Client: This site mixes acidic and basic side chains with small nonpolar patches, spread over helices, strands and loops. How does an antibody satisfy all of them? The target is an HTH hxlR-type domain-containing protein from Stappiaceae.

Target: MDTVRKSGPKLVKDVYGCHPGCAVEAALSLIDGKWKGVILFLLMEKEVMRFNEFQKALPDITQRILTAQLRSMEADGLIVRTVYPVVPPKVEYQLTDLGVSLSPVVKALARWGNENKTLWPKGFKRDSHLQQAG

Starting antibody Fv: VH: QVQLVQSGAEVKKPGASVKVSCKGSGYTIEYRYIHWVRQAPGQRLEWIGEINPGLDKIKYNQKFKGRVTLTVDISASTAYMELSSLRSEDTAVYYCARAKPGGYRIFDIWGQGTLVTVSS VL: DVVMTQSPLSLPVTPGEPASISCRSSQSFVSDVSQQRLNWYLQKPGQSPQLLIYGLSNRFSGVPDRFSGSGSGTDFTLKISRVEAEDVGVYYCMQALHSPLTFGQGTKVEIK

Predicted starting complex, target first:
């Protein structure tokens, strides 16, 4: 997989004393923040999504932030954006092979989160009769 | 270069099972959908199902009512389609096909086909 | 199941002349997503199918610009502006919106 699509010098690992957690740090840099892991999860479940479908699934994300997240993920090679030349134009998002390869990681995060609901941040909206399935 | 190479022709009796293999090379089979499609003599193409082991997703054409099983041996880079309780109408050429990069249910690379003949 | 119906089923053509193949679905593809789920394949004699057009009108890599796809709703068309000898074979439309995925009957294009 191409790991050097970003600008800047290529990191030479193991020769320059990268710390023991470098692999974890590198992986987290691709899915950091509030939204990227969630967007990956949605694409794993739905396979193909349009911009407005993300907005419906994530009502708290603003259009500006969603655009920035999707652009960043596309630039990192995790998703592909496809434009269909119909009227009006249709835009779809799907996981790349690299994005699919993160599926076990995203699923492990979801599993751990479901097993530890008492630790969820304040402000998560919950309805007792609509408890999330684990 | 990307290619899908299937196992050779098979002759089976009614009631038997067949397992067709599809070896992928030039890409990582684990992360891409493989579809299975068959074509009986003189008939249209018929979709059997799809599998993506990286997403842990499988979907079958319900016409086969649990007679078909799709699997992938990731270490061998090989997809399999097993069809049980064979009938004469299952005589067909069976194809595997890969989904296009970024192309949901768009088949860009096809195997060469495997003829399965079911006769008594 | 969505039934895909092609017309004509046999299409003898003179080289250099245009050809047009119709594909009709039993369900309307009214949503924006459904129009992106119509693909065309060519099966040349003795070969596996090969992708020509995906997402209604996008030519696959290496497909000549004499091939074009169009349509909406239930009616779709593949056009070949000038048929060449290498274009002989059976053309299939396929819908990929609804499970199971379904193909048309095929249109056999041959030189007369």
């Amino acid at each position: 997989m191409d790991t050097v699509r970003k600008s800047g010098p290529k990191l030479v690992k193991d020769v320059y004393g990268c710390h023991p957690g470098c692999a974890v740090e590198a992986a987290l840099s691709l899915i950091d923040g509030k939204w990227k892991g969630v967007i990956l999860f949605l694409l794993m479940e739905k396979e193909v999504m349009r911009f407005n479908e993300f907005q419906k699934a994530l009502p708290d994300i603003t259009q500006r932030i969603l655009t920035a997240q999707l652009r960043s993920m596309e630039a990192d090679g995790l998703i592909v954006r496809t434009v269909y030349p119909v009227v009006p134009p249709k835009v779809e998002y799907q996981l790349t092979d690299l994005g699919v390869s993160l599926s076990p990681v995203v699923k492990a995060l979801a599993r751990w989160g479901n097993e530890n609901k008492t630790l969820w941040p304040k402000g998560f909206k919950r309805d007792s009769h609509l408890q999330q399935a684990g | 270069q990307v290619q899908l190479v299937q196992s050779g022709a098979e002759v089976k009796k009614p009631g038997a099972s067949v397992k067709v293999s599809c070896k992928g090379s030039g890409y990582t089979i684990e992360y891409r959908y493989i579809h299975w499609v068959r074509q009986a003599p003189g008939q249209r193409l018929e979709w059997i199902g799809e599998i993506n082991p990286g997403l842990d997703k499988i979907k079958y054409n319900q016409k086969f009512k649990g007679r078909v099983t799709l699997t992938v041996d990731i270490s061998a880079s090989t997809a399999y389609m097993e069809l049980s309780s064979l009938r004469s109408e299952d005589t067909a050429v069976y194809y595997c096909a890969r989904a296009k990069p970024g192309g949901y249910r768009i088949f860009d690379i096809w195997g060469q086909g495997t003829l399965v003949t079911v006769s008594s | 199941d969505v039934v895909m119906t092609q017309s004509p089923l046999s299409l003898p053509v003179t080289p250099g002349e245009p050809a047009s193949i119709s594909c009709r679905s039993s369900q309307s593809f009214v949503s924006d997503v459904s129009q992106q789920r119509l693909n065309w394949y060519l099966q040349k004699p003795g070969q596996s199918p090969q992708l020509l057009i995906y997402g209604l009108s996008n030519r696959f890599s290496g497909v000549p610009d004499r091939f074009s796809g169009s349509g909406s709703g239930t009616d779709f068309t593949l056009k070949i502006s000038r048929v060449e000898a290498e274009d002989v074979g059976v053309y299939y439309c396929m819908q990929a919106l609804h499970s199971p995925l379904t193909f048309g009957q095929g249109t056999k294009v041959e030189i007369k």

Consultant: It has to match charge and shape together. None of these binders has been made or tested, so both structures and binding effects are predictions. Numbering is sequential along each chain. Antibody residues are labelled heavy or light; unlabelled ones belong to the target. Each step is compared with the current lead, the best design so far.

Client: What does heavy proline 101 to serine do, in CDR-H3?

Consultant: Predicted affinity rises, and this becomes the current lead. Proline has no stable target contact, and serine only grazes Val80, so contacts explain little. Releasing proline's backbone constraint may let the loop settle better.

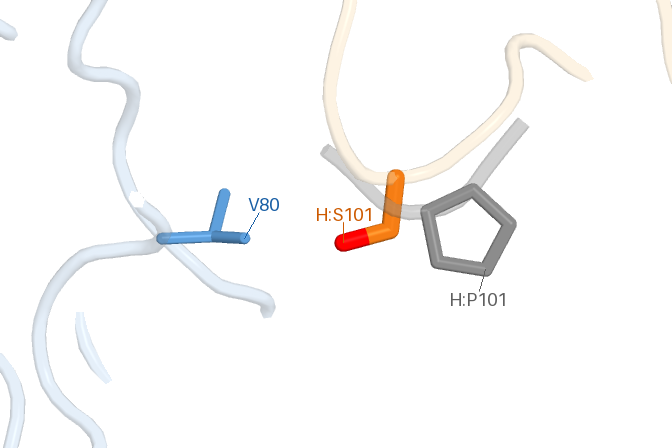
Heavy proline 101 to serine near target Val80, with the old side chain gray, the new one orange and target residues blue. The close-ups each come from a single predicted structure, whose polar contacts are dashed; the discussion ignores those that don't recur across predictions.

Client: And heavy tyrosine 104 to proline, in the same loop?

Consultant: It is predicted to bind more weakly, so tyrosine stays. Tyrosine lies against Glu47 and Val48, while proline keeps only Val48. A new salt bridge from heavy Arg105 to Glu47 apparently does not compensate.

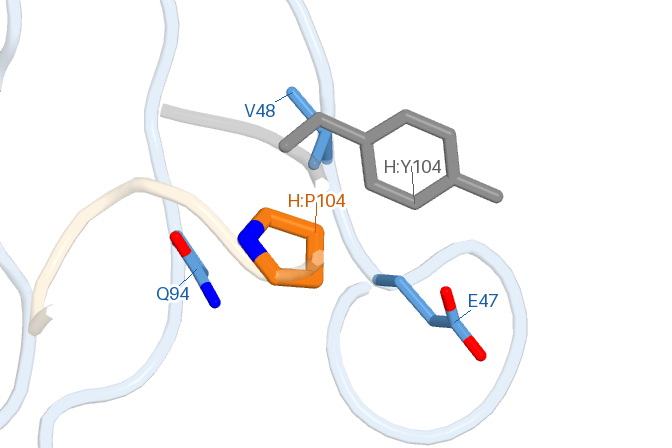
Heavy tyrosine 104 to proline, with target Glu47, Val48 and Gln94.

Client: What about light aspartate 32 to tyrosine, in CDR-L1?

Consultant: Predicted affinity falls sharply, and the replacement is dropped. Aspartate rests against Lys90 and forms a salt bridge with it. The variant cannot be placed reliably on the target; lost charge, added bulk or both could be responsible.

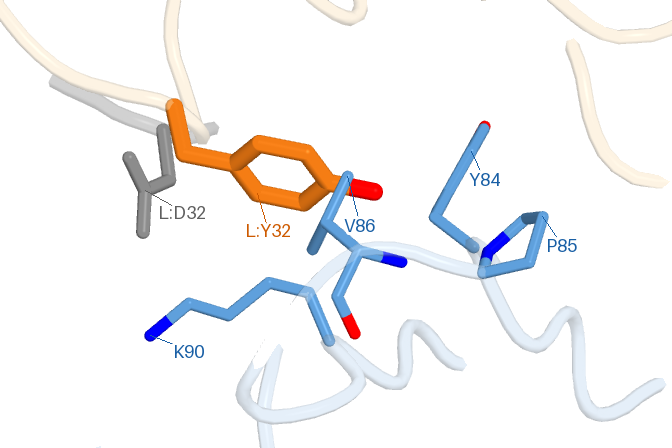
Light aspartate 32 to tyrosine, laid onto the earlier pose near target Tyr84, Pro85, Val86 and Lys90.

Client: Back in CDR-H3, how does heavy glycine 103 to arginine fare?

Consultant: Predicted affinity falls, so glycine remains. Its backbone hydrogen-bonds to Thr82 and Gln94 on the target's strands, whereas arginine bonds only to Thr82. Heavy Lys57 also loses its salt bridge with Glu47. These losses seem to outweigh new contacts from heavy Ser101 to Asp97 and light Asp32 to Val86.

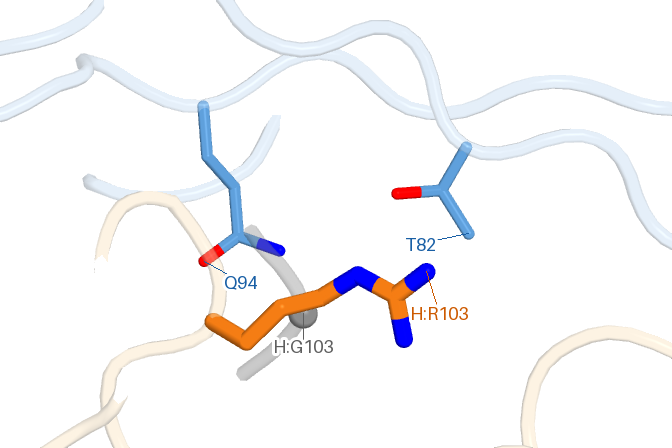
Heavy glycine 103 to arginine near target Thr82 and Gln94, with the old binder laid onto the new pose.

Client: Light arginine 37 to leucine, in CDR-L1?

Consultant: That variant is predicted to bind far more weakly and is set aside. Arginine forms a salt bridge with Glu92, which leucine cannot make, and no dependable binding arrangement emerges for the variant.

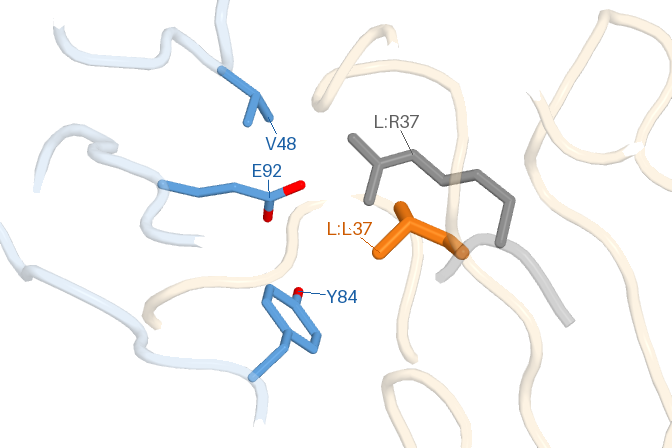
Light arginine 37 to leucine, with target Val48, Tyr84 and Glu92.

Client: What happens with heavy leucine 55 to phenylalanine, in CDR-H2?

Consultant: Predicted affinity falls steeply, leaving the current lead unchanged. Leucine nestles against Met44 and Val100, a nonpolar patch on the helices. With phenylalanine, the antibody's placement is uncertain. Both are hydrophobic, so the larger, rigid ring probably has the wrong shape.

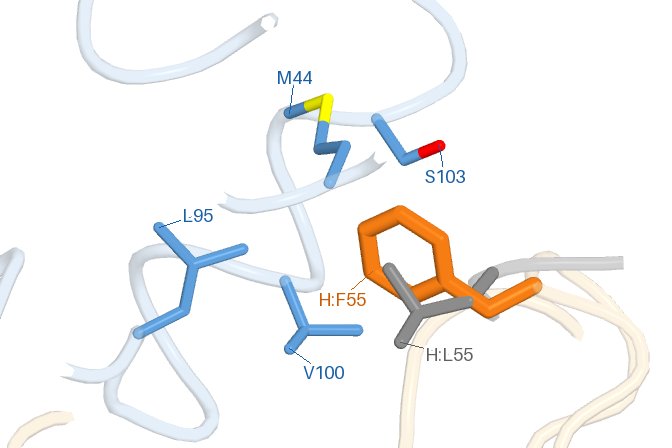
Heavy leucine 55 to phenylalanine, with target Met44, Leu95, Val100 and Ser103.

Client: And light valine 33 to aspartate, in CDR-L1?

Consultant: This design is predicted to bind more tightly and becomes the current lead, retaining heavy Ser101. Valine simply leans on Arg50, while aspartate forms salt bridges with both Arg50 and Lys90. A carboxylate plausibly suits that basic pair better. Hydrogen bonds also appear from light Gln36 to Glu92 and from light Asn58 to the Val83 backbone.

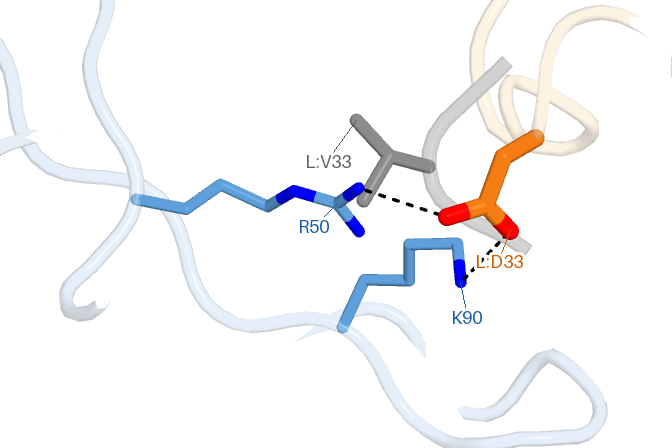
Light valine 33 to aspartate near target Arg50 and Lys90, with the old binder laid onto the new pose.

Client: On that background, what does heavy tyrosine 104 to proline do?

Consultant: Predicted affinity falls, this time by a large margin, and tyrosine stays. Either residue touches Val48, but the surroundings shift. Heavy Gly103 loses its bond to Thr82, light Asp33 its bridge to Lys90, and light Gln36 its bond to Glu92, although heavy Gly102 and heavy Arg105 gain contacts. Proline may reshape CDR-H3 enough to disturb both chains.

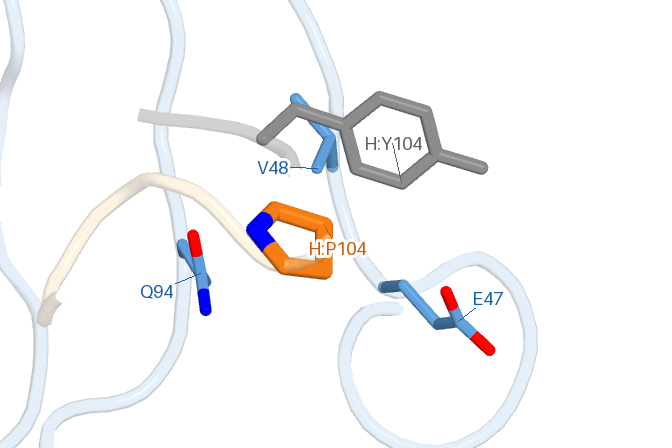
Heavy tyrosine 104 to proline beside target Glu47, Val48 and Gln94.

Client: How about heavy glycine 103 to serine?

Consultant: It is predicted to bind much more weakly and is not kept. The backbone bonds to Thr82 and Gln94 give way to a faint touch on Gln94. Salt bridges from heavy Lys57 to Glu47 and light Asp33 to Arg50 also disappear. Since both arginine and little serine do worse, the position may need a backbone shape that favors glycine.

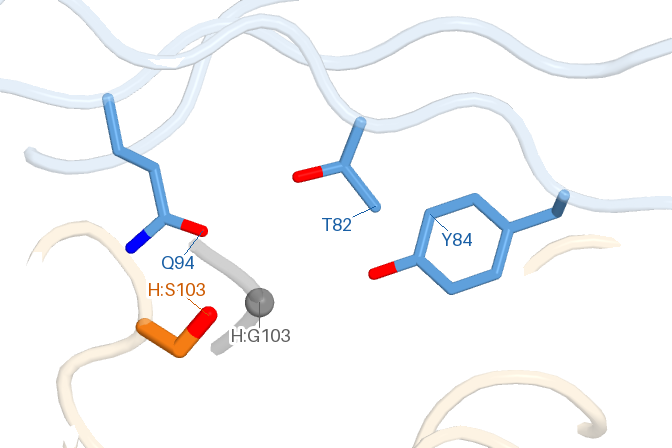
Heavy glycine 103 to serine, with target Thr82, Tyr84 and Gln94.

Client: In CDR-H2, what comes of heavy glycine 54 to tyrosine?

Consultant: A large fall in predicted affinity, so the current lead stands. Glycine's backbone hydrogen-bonds to Ser103 on a target helix, and the variant has no convincing modelled fit. That close approach may leave little room for a side chain.

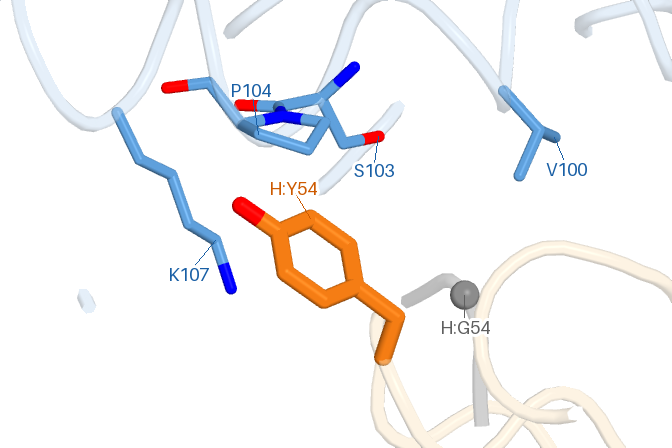
Heavy glycine 54 to tyrosine, with target Val100, Ser103, Pro104 and Lys107.

Client: Heavy tyrosine 31 to glutamine, in CDR-H1?

Consultant: Predicted affinity falls greatly, and tyrosine is retained. It covers Asp97, Val100 and Ser101, while the glutamine variant has no trustworthy placement. A flexible amide probably cannot replace the ring's broad surface against the helix.

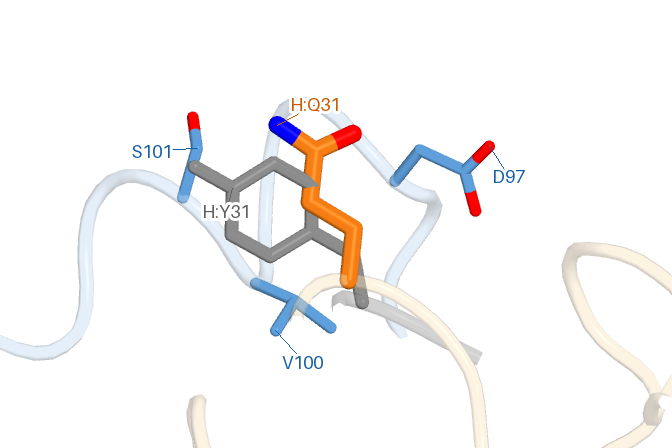
Heavy tyrosine 31 to glutamine, with target Asp97, Val100 and Ser101.

Client: Suppose the step is light serine 57 to isoleucine, in CDR-L2.

Consultant: The antibody is predicted to bind more weakly, so serine stays. Isoleucine sits against Pro85, which serine only brushes, and heavy Tyr104 gains a hydrogen bond to Glu47. However, light Asp33 loses its bridge to Lys90 and light Asn58 its bond to Val83. Closer local packing seems to cost polar contacts elsewhere.

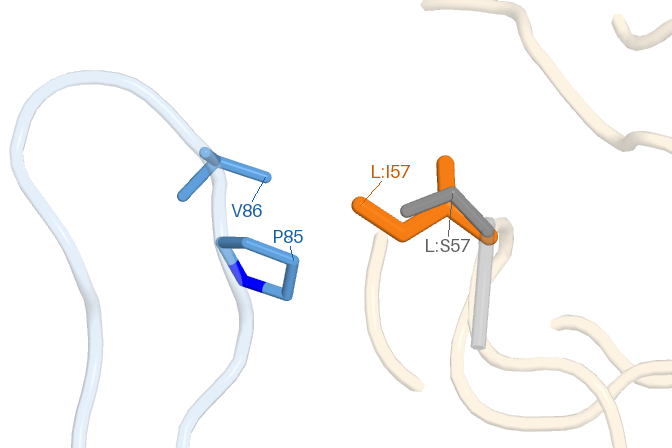
Light serine 57 to isoleucine, with target Pro85 and Val86.

Client: What about heavy glycine 102 to leucine, in CDR-H3?

Consultant: Predicted affinity falls sharply, and glycine is kept. It skims Val80, Thr82 and Gln94; with leucine, the complex cannot be modelled confidently. Faint contact need not mean spare room, and leucine may crowd the strands or restrict the loop.

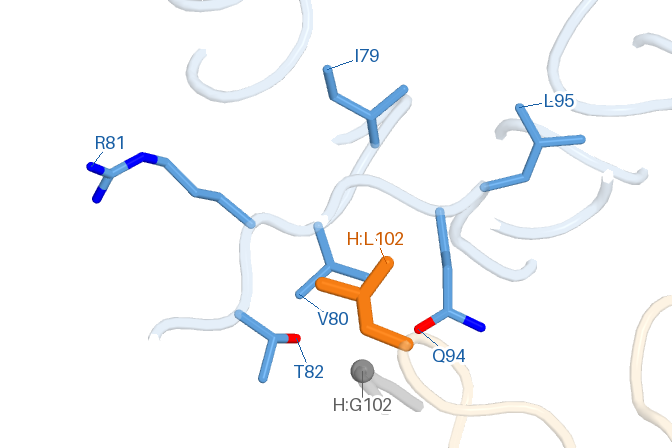
Heavy glycine 102 to leucine, laid onto the earlier pose near target Val80, Thr82 and Gln94.

Client: And heavy glycine 54 to asparagine?

Consultant: This variant is predicted to bind far more weakly and is discarded. Its placement is unresolved, so the fate of the backbone bond to Ser103 is unknown. Asparagine is smaller than tyrosine yet also costly, suggesting a need for glycine's minimal size or backbone freedom.

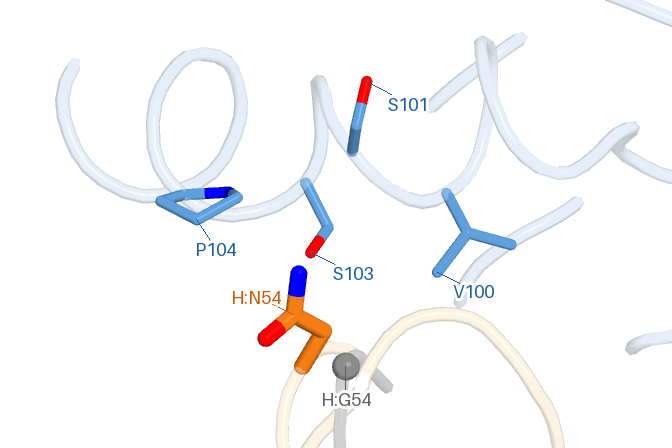
Heavy glycine 54 to asparagine, with target Val100, Ser101, Ser103 and Pro104.

Client: How does light arginine 37 to serine compare?

Consultant: Predicted affinity falls a long way, so arginine remains. The Glu92 salt bridge goes, and serine finds no lasting partner. Light Asp33 also loses its bridges to Arg50 and Lys90, though CDR-H3 gains some contacts. With neither leucine nor serine substituting well, arginine's charge and reach likely matter.

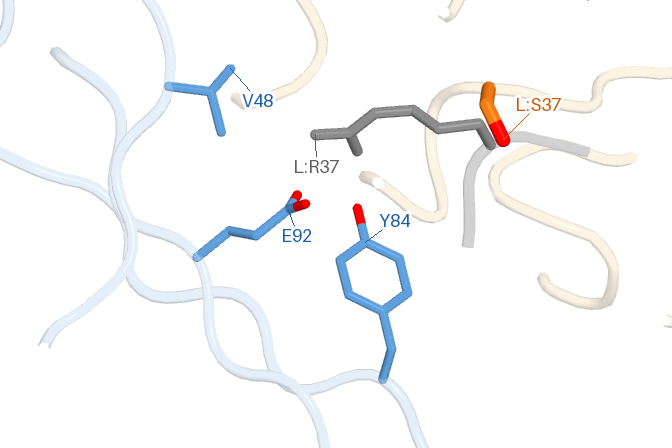
Light arginine 37 to serine, with target Val48, Tyr84 and Glu92.

Client: What does light aspartate 33 to threonine do?

Consultant: It is predicted to bind more weakly, and aspartate stays. Threonine gives up the Arg50 and Lys90 salt bridges and makes no consistent contact, while light Gln36 lets go of Tyr84 and Glu92. Aspartate outranks both valine and threonine, which points to charge rather than polarity alone.

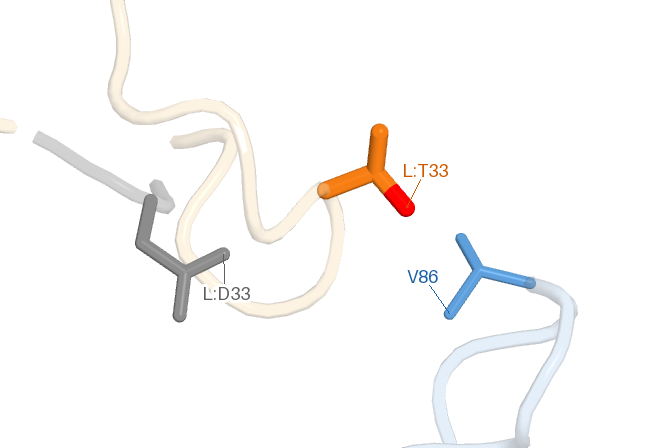
Light aspartate 33 to threonine near target Val86, with the old binder laid onto the new pose.

Client: Which design ranks highest overall?

Consultant: The one combining heavy proline 101 to serine with light valine 33 to aspartate. It is predicted to bind far more tightly than the start, with moderate confidence in the modelled interface.

Its sequence: VH: QVQLVQSGAEVKKPGASVKVSCKGSGYTIEYRYIHWVRQAPGQRLEWIGEINPGLDKIKYNQKFKGRVTLTVDISASTAYMELSSLRSEDTAVYYCARAKSGGYRIFDIWGQGTLVTVSS VL: DVVMTQSPLSLPVTPGEPASISCRSSQSFVSDDSQQRLNWYLQKPGQSPQLLIYGLSNRFSGVPDRFSGSGSGTDFTLKISRVEAEDVGVYYCMQALHSPLTFGQGTKVEIK

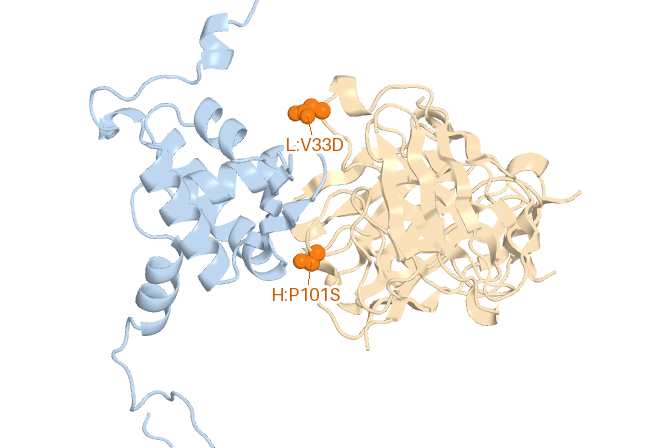
The whole final complex, target pale blue and binder pale orange, with the changed side chains, heavy Ser101 and light Asp33, as orange spheres.

Client: So what does this target want from a binder?

Consultant: The predictions favor matched charges: light Asp33 facing Arg50 and Lys90, and light Arg37 facing Glu92. Heavy Arg32 and heavy Lys57 likewise pair with Asp97 and Glu47, though no step varies them. For packing, the predictions favor aromatic heavy Tyr31 against the helix, aliphatic heavy Leu55 on Met44 and Val100, and heavy Tyr104 on Val48.

They also favor glycine at heavy 54, 102 and 103, where the backbone approaches the target, and serine at heavy 101. They disfavor side chains at those glycines, proline at heavy 101 or 104, extra bulk at heavy 55 or light 57, glutamine at heavy 31, and neutral replacements for the charges at light 32, 33 and 37.